Nanobody mutations against the phosphocarrier protein HPr

The target is the phosphocarrier protein HPr from a Gammaproteobacteria bacterium.

Target sequence: MSEPMVIRHCCKIVNNHGLHTRSAAAIVELAKRFQCSIVLSSDKGESDATDMLRLMLLEASIDKEICIEASGEGAKEAVIAMTELIETGFGE

Starting nanobody, numbered sequentially along the chain: QVQLQESGGGSVQAGGSLTLSCAASGYTSNIGVMGWFRQAPGKENEGVAAIGYIGRVTTYADSVKGRFTISRDNAKDTVYLRMNSLKPEDTAIYYCASQDRDVWNYDEYDYWGQGTQVTVSS

Predicted complex (target, then binder):
Amino acid sequence: MSEPMVIRHCCKIVNNHGLHTRSAAAIVELAKRFQCSIVLSSDKGESDATDMLRLMLLEASIDKEICIEASGEGAKEAVIAMTELIETGFGE
Amino acid sequence: QVQLQESGGGSVQAGGSLTLSCAASGYTSNIGVMGWFRQAPGKENEGVAAIGYIGRVTTYADSVKGRFTISRDNAKDTVYLRMNSLKPEDTAIYYCASQDRDVWNYDEYDYWGQGTQVTVSS
């Protein structure tokens, strides 16, 4: 079924350092693997997944909720991959 | 629980414009992605547009791109569909739908409105 869809999922930060320079860089590198638009958000704002500075402004610390939204080709796979990166603590 | 109510439908001549609204009530904290669907007589329900919770991520069916715009105002728990350059083929019942934010919803919507009729005369 070729429906216009936005894929959204929310998860929690699990690593002690939260979203910082290294974890934001991991998000950016993962986002580059996909052709779709990916946006992350927190209670502090939102950022394109490729915008290093705005990702840092989300101020996401351990136990904070981060939501991911995407549309376009590969959006489902992108949200799944981004969720996995976050839930595994960015490899930390 | 979550209830969706469409408004703004009606009859217009081809080339005209309408803006549909969909107000959410109930446990609106469960509302995530929202979308518009339509069903013409004798046809399958089809997706028209979808918008993410943040309002930045949008997507449209090819048949409406450039003519329709989806937007939302989370302060009012309302989503809109601005429809320009309407064609007789756009005649349908238009339904608002939303996904529950706590459920993985790739192609499914959890809450549906009752629909509003849009009729476009040639």
């Amino acid at each position: 079924m070729s429906e216009p869809m936005v894929i959204r999922h929310c998860c929690k930060i699990v690593n002690n350092h939260g979203l910082h320079t290294r974890s934001a860089a991991a998000i950016v590198e993962l986002a580059k693997r996909f052709q779709c638009s990916i946006v992350l958000s927190s209670d502090k704002g939102e950022s394109d997944a490729t915008d290093m500075l705005r990702l840092m402004l989300l101020e996401a610390s351990i136990d904070k909720e981060i939501c991911i939204e995407a549309s376009g080709e590969g959006a489902k796979e992108a949200v799944i991959a981004m969720t996995e990166l976050i839930e595994t603590g960015f490899g930390e | 629980q979550v209830q969706l109510q469409e408004s703004g439908g009606g009859s217009v001549q081809a080339g005209g414009s309408l803006t549909l609204s969909c107000a959410a009530s109930g446990y609106t904290s469960n509302i995530g992605v929202m979308g518009w669907f339509r069903q013409a007589p004798g046809k399958e329900n089809e997706g028209v547009a979808a918008i993410g919770y943040i309002g930045r991520v949008t997507t449209y069916a090819d048949s409406v791109k450039g003519r329709f715009t989806i937007s939302r105002d989370n302060a009012k728990d309302t989503v809109y569909l601005r429809m320009n350059s309407l064609k007789p083929e756009d005649t349908a019942i238009y339904y608002c739908a939303s996904q529950d934010r706590d459920v993985w919803n790739y192609d499914e919507y959890d809450y549906w409105g009752q629909g509003t009729q849009v009729t476009v005369s040639s």

Nothing here is measured in a lab: the structures are computed, and each effect is judged from the predicted interface.

Step 1. V33L+T59V+R101Y ranks far worse than the starting nanobody, our first template (the best design so far, on which each step builds). In the template, V33 in CDR1 rests against target V6 and R8, and T59 in CDR2 against target P4 and M5. R101 in CDR3 forms a salt bridge with target E65, although it also lies near the like charge of target R8. The variant cannot be placed reliably on the target, so there are no new contacts to compare. With three mutations at once, this step cannot tell us which does the damage.

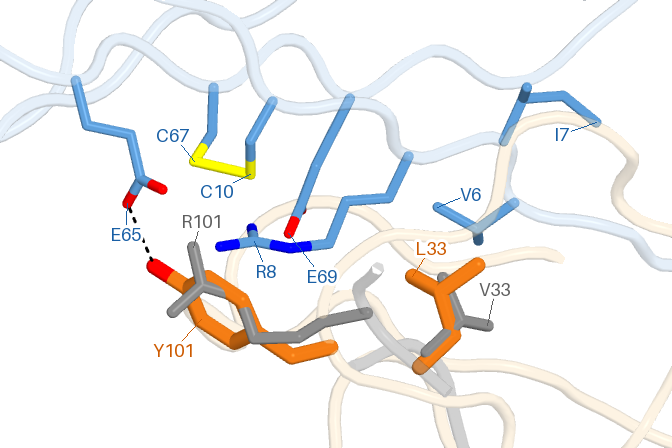
R101Y and V33L near target V6, R8 and E65, with old side chains in gray, new ones in orange and target residues in blue. These views use one predicted model apiece and draw its polar contacts as dashes; the description keeps to bonds found in a majority of the models.

Step 2. Y106F+D107I, both in CDR3, leaves predicted affinity essentially unchanged. F106 lies against target I7 and K76 just as the tyrosine does, which suggests that the ring matters more than its hydroxyl. Binder position 107 only grazes target M5, whether it holds aspartate or isoleucine, so the added hydrophobic side chain finds little to cover. The template stays.

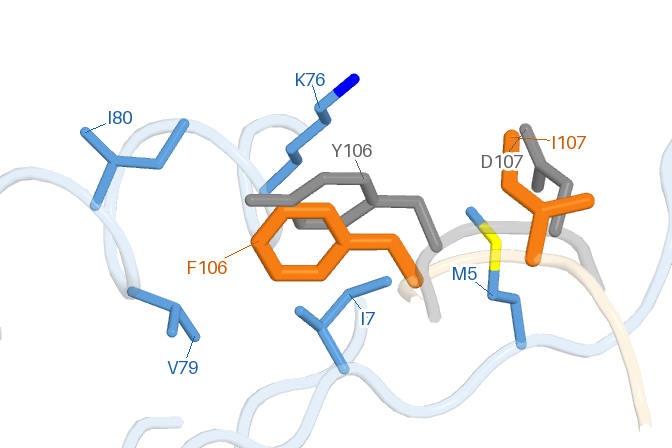
Y106F and D107I with target M5, I7 and K76.

Step 3. R101P+W104R+Y106F, all in CDR3, ranks about level with the template. P101 gives up the salt bridge to target E65 and makes no lasting contact. W104 hydrogen-bonds to target H9 and packs against H9, V79 and I80, whereas R104 keeps only the packing on H9. Meanwhile F106 adds target H9 and I80 to its contacts, and binder D107 gains a salt bridge with target K76. Losses and gains may be cancelling, so a flat result does not show that each mutation is harmless. None is kept.

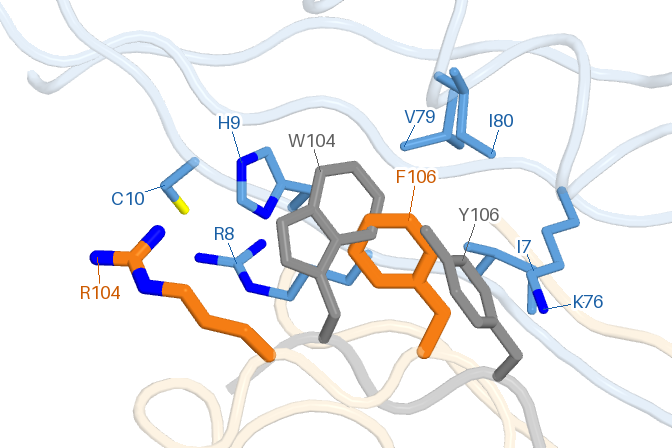
Y106F and W104R with target I7, H9, K76, V79 and I80.

Step 4. V33L alone is predicted to bind much more weakly. The binder's valine sits against V6 and R8 on a target strand and the loop leading into it, and with leucine no dependable pose emerges. Leucine is just as hydrophobic but reaches farther and branches at a different carbon, so the likely problem is fit in a tight space. This mutation could account for step 1 by itself, though that does not clear the other two. V33 stays.

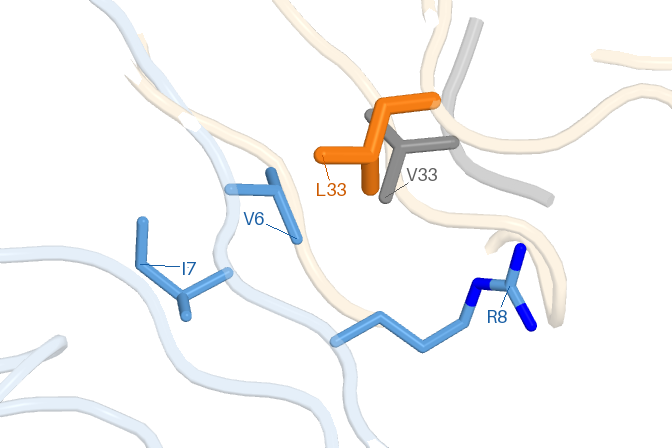
V33L beside target V6, I7 and R8.

Step 5. For I54L+Y106F, the predicted effect is negative. In the template, I54 in CDR2 lies across the target's sheet, touching V39, S41, E46 and E69, while Y106 meets target I7 and K76. The variant's placement is too uncertain to yield contacts. Since Y106F appears in two neutral variants already, suspicion falls on I54L, but this pair does not isolate it. Both are dropped.

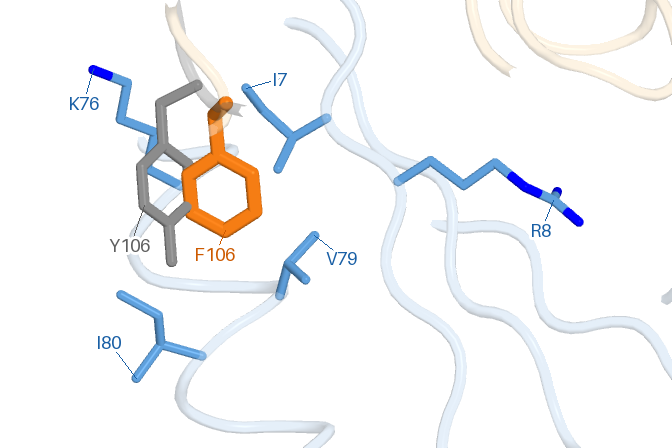
Y106F with target I7, K76, V79 and I80.

Step 6. With V57I in CDR2, predicted affinity increases. The binder's valine already nestles among target V6, V39, E69, A70 and S71. Isoleucine keeps all of these and also reaches target S37, and the backbone of binder I54 gains a hydrogen bond to target E69. Isoleucine preserves valine's branch at the beta carbon while adding a methyl group, so it probably fills spare room without disturbing the existing fit. This variant becomes the template.

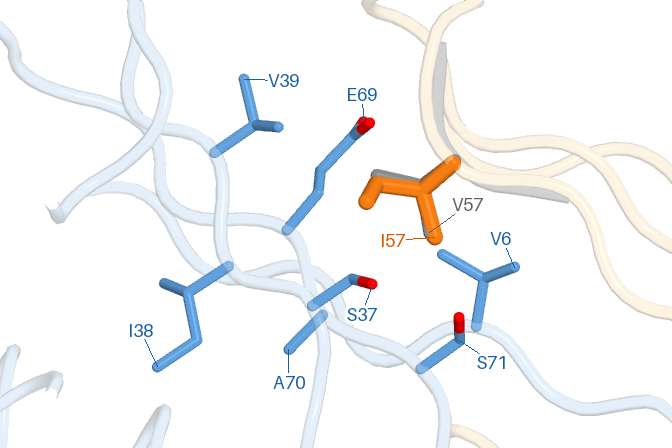
V57I among target V6, S37, V39, E69, A70 and S71.

Step 7. G32D+G52L+Y53F is expected to hurt badly. In the template, G32 in CDR1 brushes target R8, and G52 in CDR2 brushes target V6 and E69. Binder Y53 packs against target R8 and hydrogen-bonds to E69 through its backbone. The variant has no trustworthy pose. Phenylalanine could in principle preserve both roles of Y53, which makes the glycines the likelier explanation: glycine fits where side chains cannot and allows unusual backbone angles. That remains an inference, and the template is unchanged.

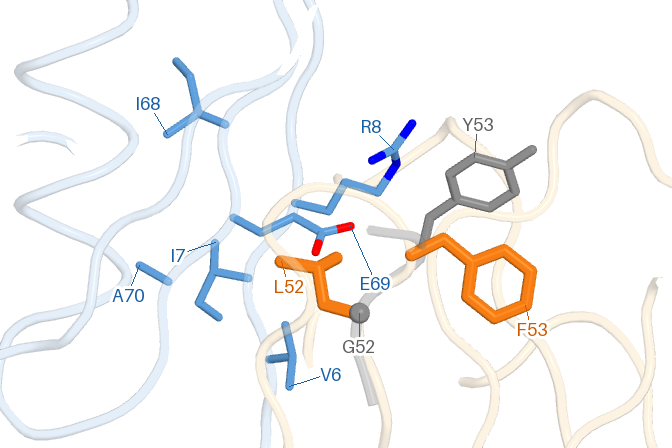
G52L and Y53F, with the variant laid onto the earlier design's pose, near target V6, R8 and E69.

Step 8. V103I in CDR3 ranks worse. The binder's valine makes only glancing contact with target R8, and isoleucine has no persistent target contact at all. So small a change in contacts does not really explain the decline. The same valine-to-isoleucine swap helps in the predictions at position 57, where target residues surround the side chain, but here the extra carbon has nothing to pack against. V103 is retained.

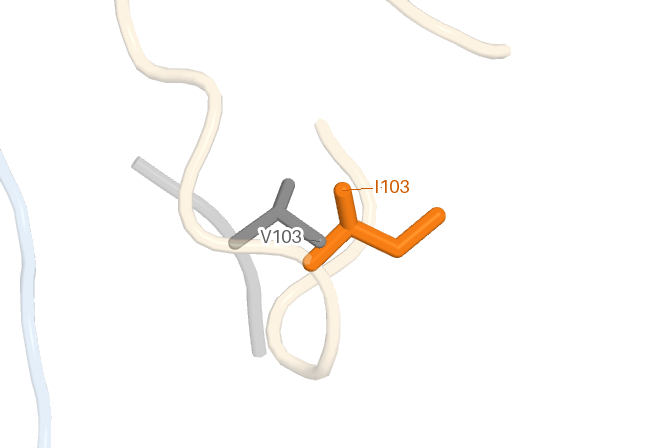
V103I, with no target residue close enough to be drawn.

Step 9. I54L, now on its own, lowers predicted affinity. Leucine still touches target S41 and E46, but it loses the packing on V39 and E69 as well as the backbone hydrogen bond to E69. Binder W104 picks up target T83 elsewhere, evidently without making up the difference. Leucine and isoleucine have the same atoms, so shape is the probable cause, with the beta branch perhaps helping to seat CDR2 against target E69. This supports the suspicion from step 5, and the mutation is discarded.

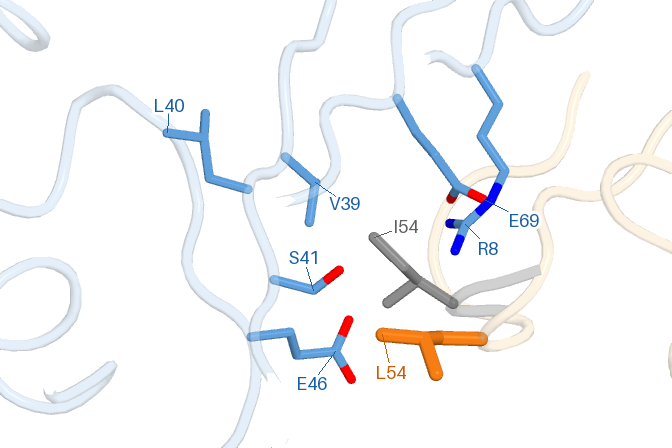
I54L with target V39, S41, E46 and E69.

Step 10. The predicted effect of I57T is strongly negative. Threonine keeps contact with target V6, A70 and S71 and forms a hydrogen bond to E69, but it no longer packs on S37, V39 or E69. Binder I54 also loses its packing on target E69. Threonine is about the size of the valine tolerated here at the start, so polarity, and not just lost bulk, seems to be the trouble. A new hydrogen bond need not repay lost nonpolar packing, since its partners must first shed water. The template keeps I57.

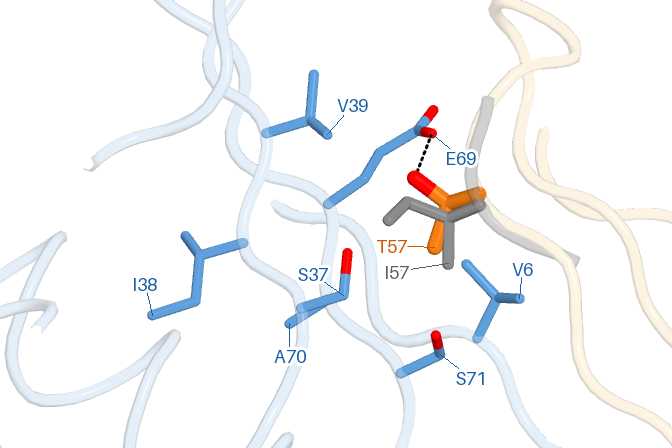
I57T among target V6, S37, V39, E69, A70 and S71.

Step 11. D102N+Y106W in CDR3 is predicted to bind more tightly. Binder D102 has no stable target contact, whereas N102 hydrogen-bonds to target H9 and the backbone of C10, and packs against C10. Its amide can donate hydrogen bonds, which a charged aspartate cannot. W106 keeps target I7 and K76, trades M5 for V79 and I80 on the target's helix, and hydrogen-bonds to the backbone of R8, a good match for a broad ring with an NH group. Nearby, binder V103 gains a backbone hydrogen bond to target H9, and W104 shifts from target V79 to T83. Either mutation could be responsible, and both enter the template.

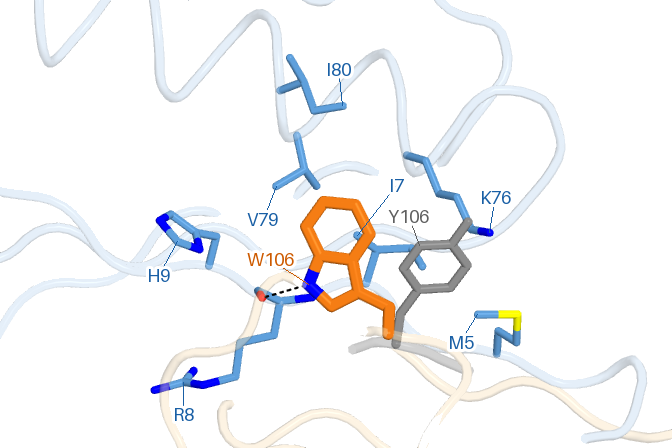
Y106W with target I7, R8, K76, V79 and I80.

Step 12. Predicted affinity decreases sharply with I51Y in CDR2. The binder's isoleucine only skims target V6, yet the tyrosine variant cannot be docked with confidence. Interface contacts say little about why. This position usually points into a nanobody's own body, so a bulky ring may distort the base of CDR2 and displace the residues that do meet the target. The template stands.

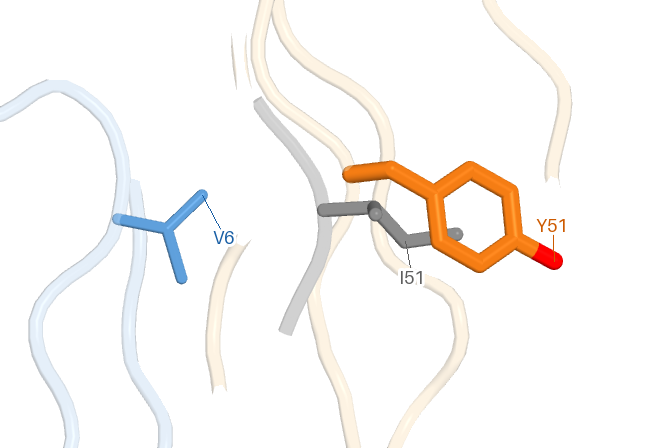
I51Y next to target V6.

Step 13. I54R is expected to hurt. The binder's new arginine touches target E46 and hydrogen-bonds to the backbone of S42, but the contacts with V39, S41 and E69 disappear. Farther away, binder I57 leaves target S71, and hydrogen bonds are lost between binder R101 and target R8 and between binder N102 and target H9. Binder R56 gains a salt bridge with target D48 and T59 reaches target S71, which appears insufficient. A positive charge looks attractive beside the target's glutamates, but this long side chain seems to shift the whole interface. It is not carried forward.

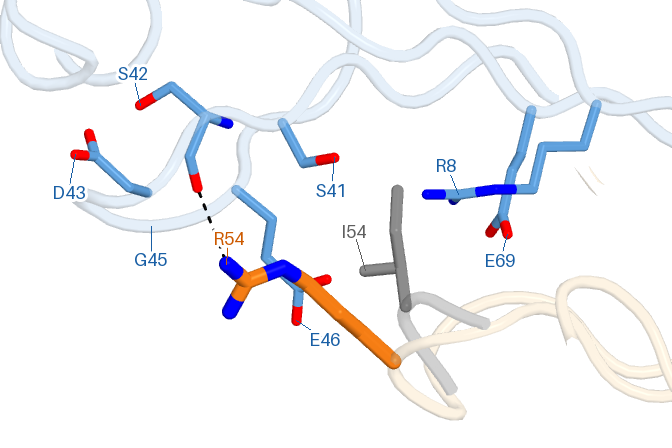
I54R with target S41, S42, E46 and E69.

Step 14. G52D+I57V ranks far worse, and its pose is unresolved. I57V undoes step 6, returning to a residue that does not reach target S37. Because valine supports a pose in the starting design, G52D is the stronger suspect. It would put a side chain, and a negative charge, where the binder's glycine lies close to target V6 and E69. Both variants that replace G52 fare very poorly, although neither changes it alone. The template keeps G52 and I57.

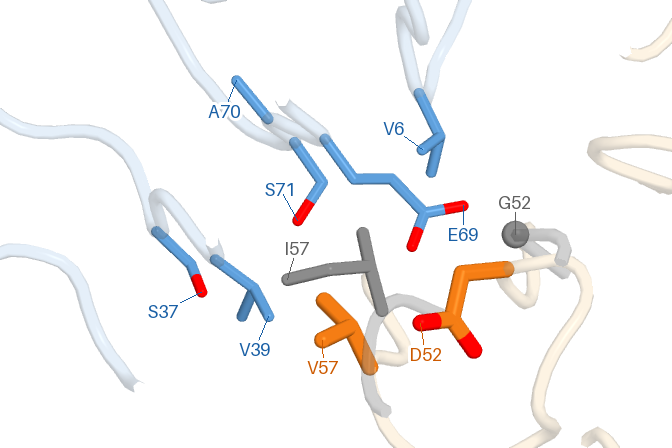
I57V and G52D with target V6, S37, V39 and E69.

Step 15. T59D in CDR2 has a positive predicted effect. The binder's threonine packs against P4 and M5 in the target's N-terminal loop. Aspartate keeps P4 and replaces the packing on M5 with a hydrogen bond to its backbone, while binder T58 gains a backbone hydrogen bond to target S71. A carboxylate is a good acceptor for an exposed backbone NH, so it plausibly anchors this end of the target. D59 joins the template.

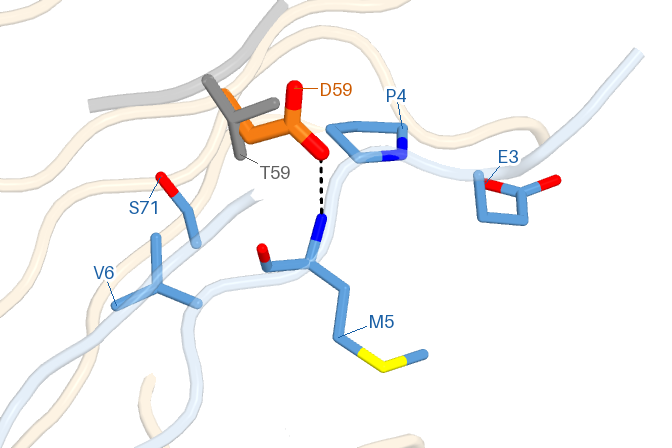
T59D beside target E3, P4, M5 and S71.

Step 16. I51V+I54T+R56K, all in CDR2, ranks better. V51 skims target V6 as the isoleucine does, and K56 rests on target E46 as the arginine does. The visible change is at binder T54, which gives up packing on target V39, S41 and E69 but keeps E46 and the backbone hydrogen bond to E69, and adds a side-chain hydrogen bond to that glutamate. Like isoleucine, and unlike leucine or arginine, threonine is beta-branched, which may be what this position favors. No variant separates the three mutations, so they share the credit and all are adopted.

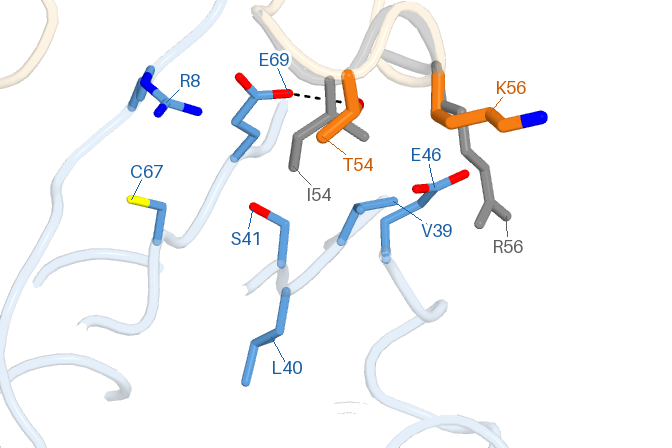
I54T and R56K with target V39, S41, E46 and E69.

Step 17. V103Q makes no appreciable difference to predicted affinity. In the template, V103 hydrogen-bonds to target H9 through its backbone, while Q103 only brushes target R8 and H9. The contacts do not explain why losing that bond costs so little, or why glutamine is tolerated when isoleucine is not. The template keeps its valine.

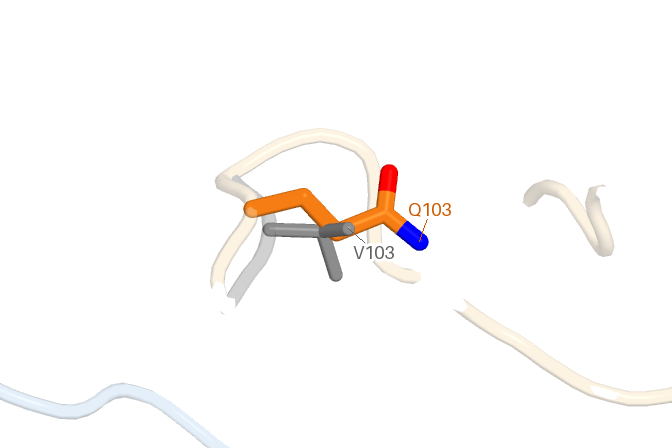
V103Q, with no target residue near enough to appear.

The best design overall is the template from step 16, carrying I51V+I54T+R56K+V57I+T59D+D102N+Y106W. It ranks far better than the starting nanobody, and its predicted interface is confident.

Final sequence: QVQLQESGGGSVQAGGSLTLSCAASGYTSNIGVMGWFRQAPGKENEGVAAVGYTGKITDYADSVKGRFTISRDNAKDTVYLRMNSLKPEDTAIYYCASQDRNVWNWDEYDYWGQGTQVTVSS

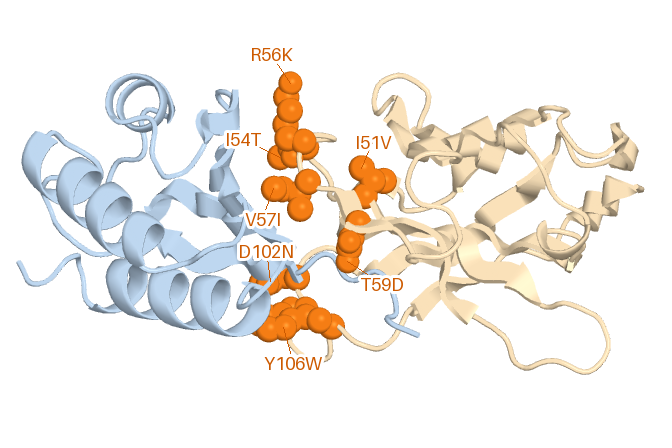
The whole final complex, with the target in pale blue, the binder in pale orange and side chains that differ from the start as orange spheres.

What this target wants from a binder, according to the predictions, is close packing bordered by hydrogen bonds, many of them involving backbone. On the CDR2 side, the predictions favor a branched nonpolar isoleucine at 57 for the patch around target V6, S37 and V39, and an acceptor such as aspartate at 59 for the backbone of target M5. They also favor a beta-branched residue at 54, with the backbones of binder residues 53 and 54 bonded to target E69. In CDR1, a compact valine at 33 suits target V6 and R8.

In CDR3, the favored combination is an amide at 102 for target H9 and C10 and a large aromatic at 106 for target I7, K76 and V79, though these are only tested together. Binder W104 covers target H9, I80 and T83, and binder R101 and D107 pair with target E65 and K76, but variants lacking these residues can rank level, so none is shown to be essential.

The predictions argue against leucine at binder position 33, tyrosine at 51, leucine or arginine at 54, polar threonine at 57 and isoleucine at 103. Less directly, they also argue against replacing the binder's G52, whose small size may be what lets CDR2 sit so close to the target.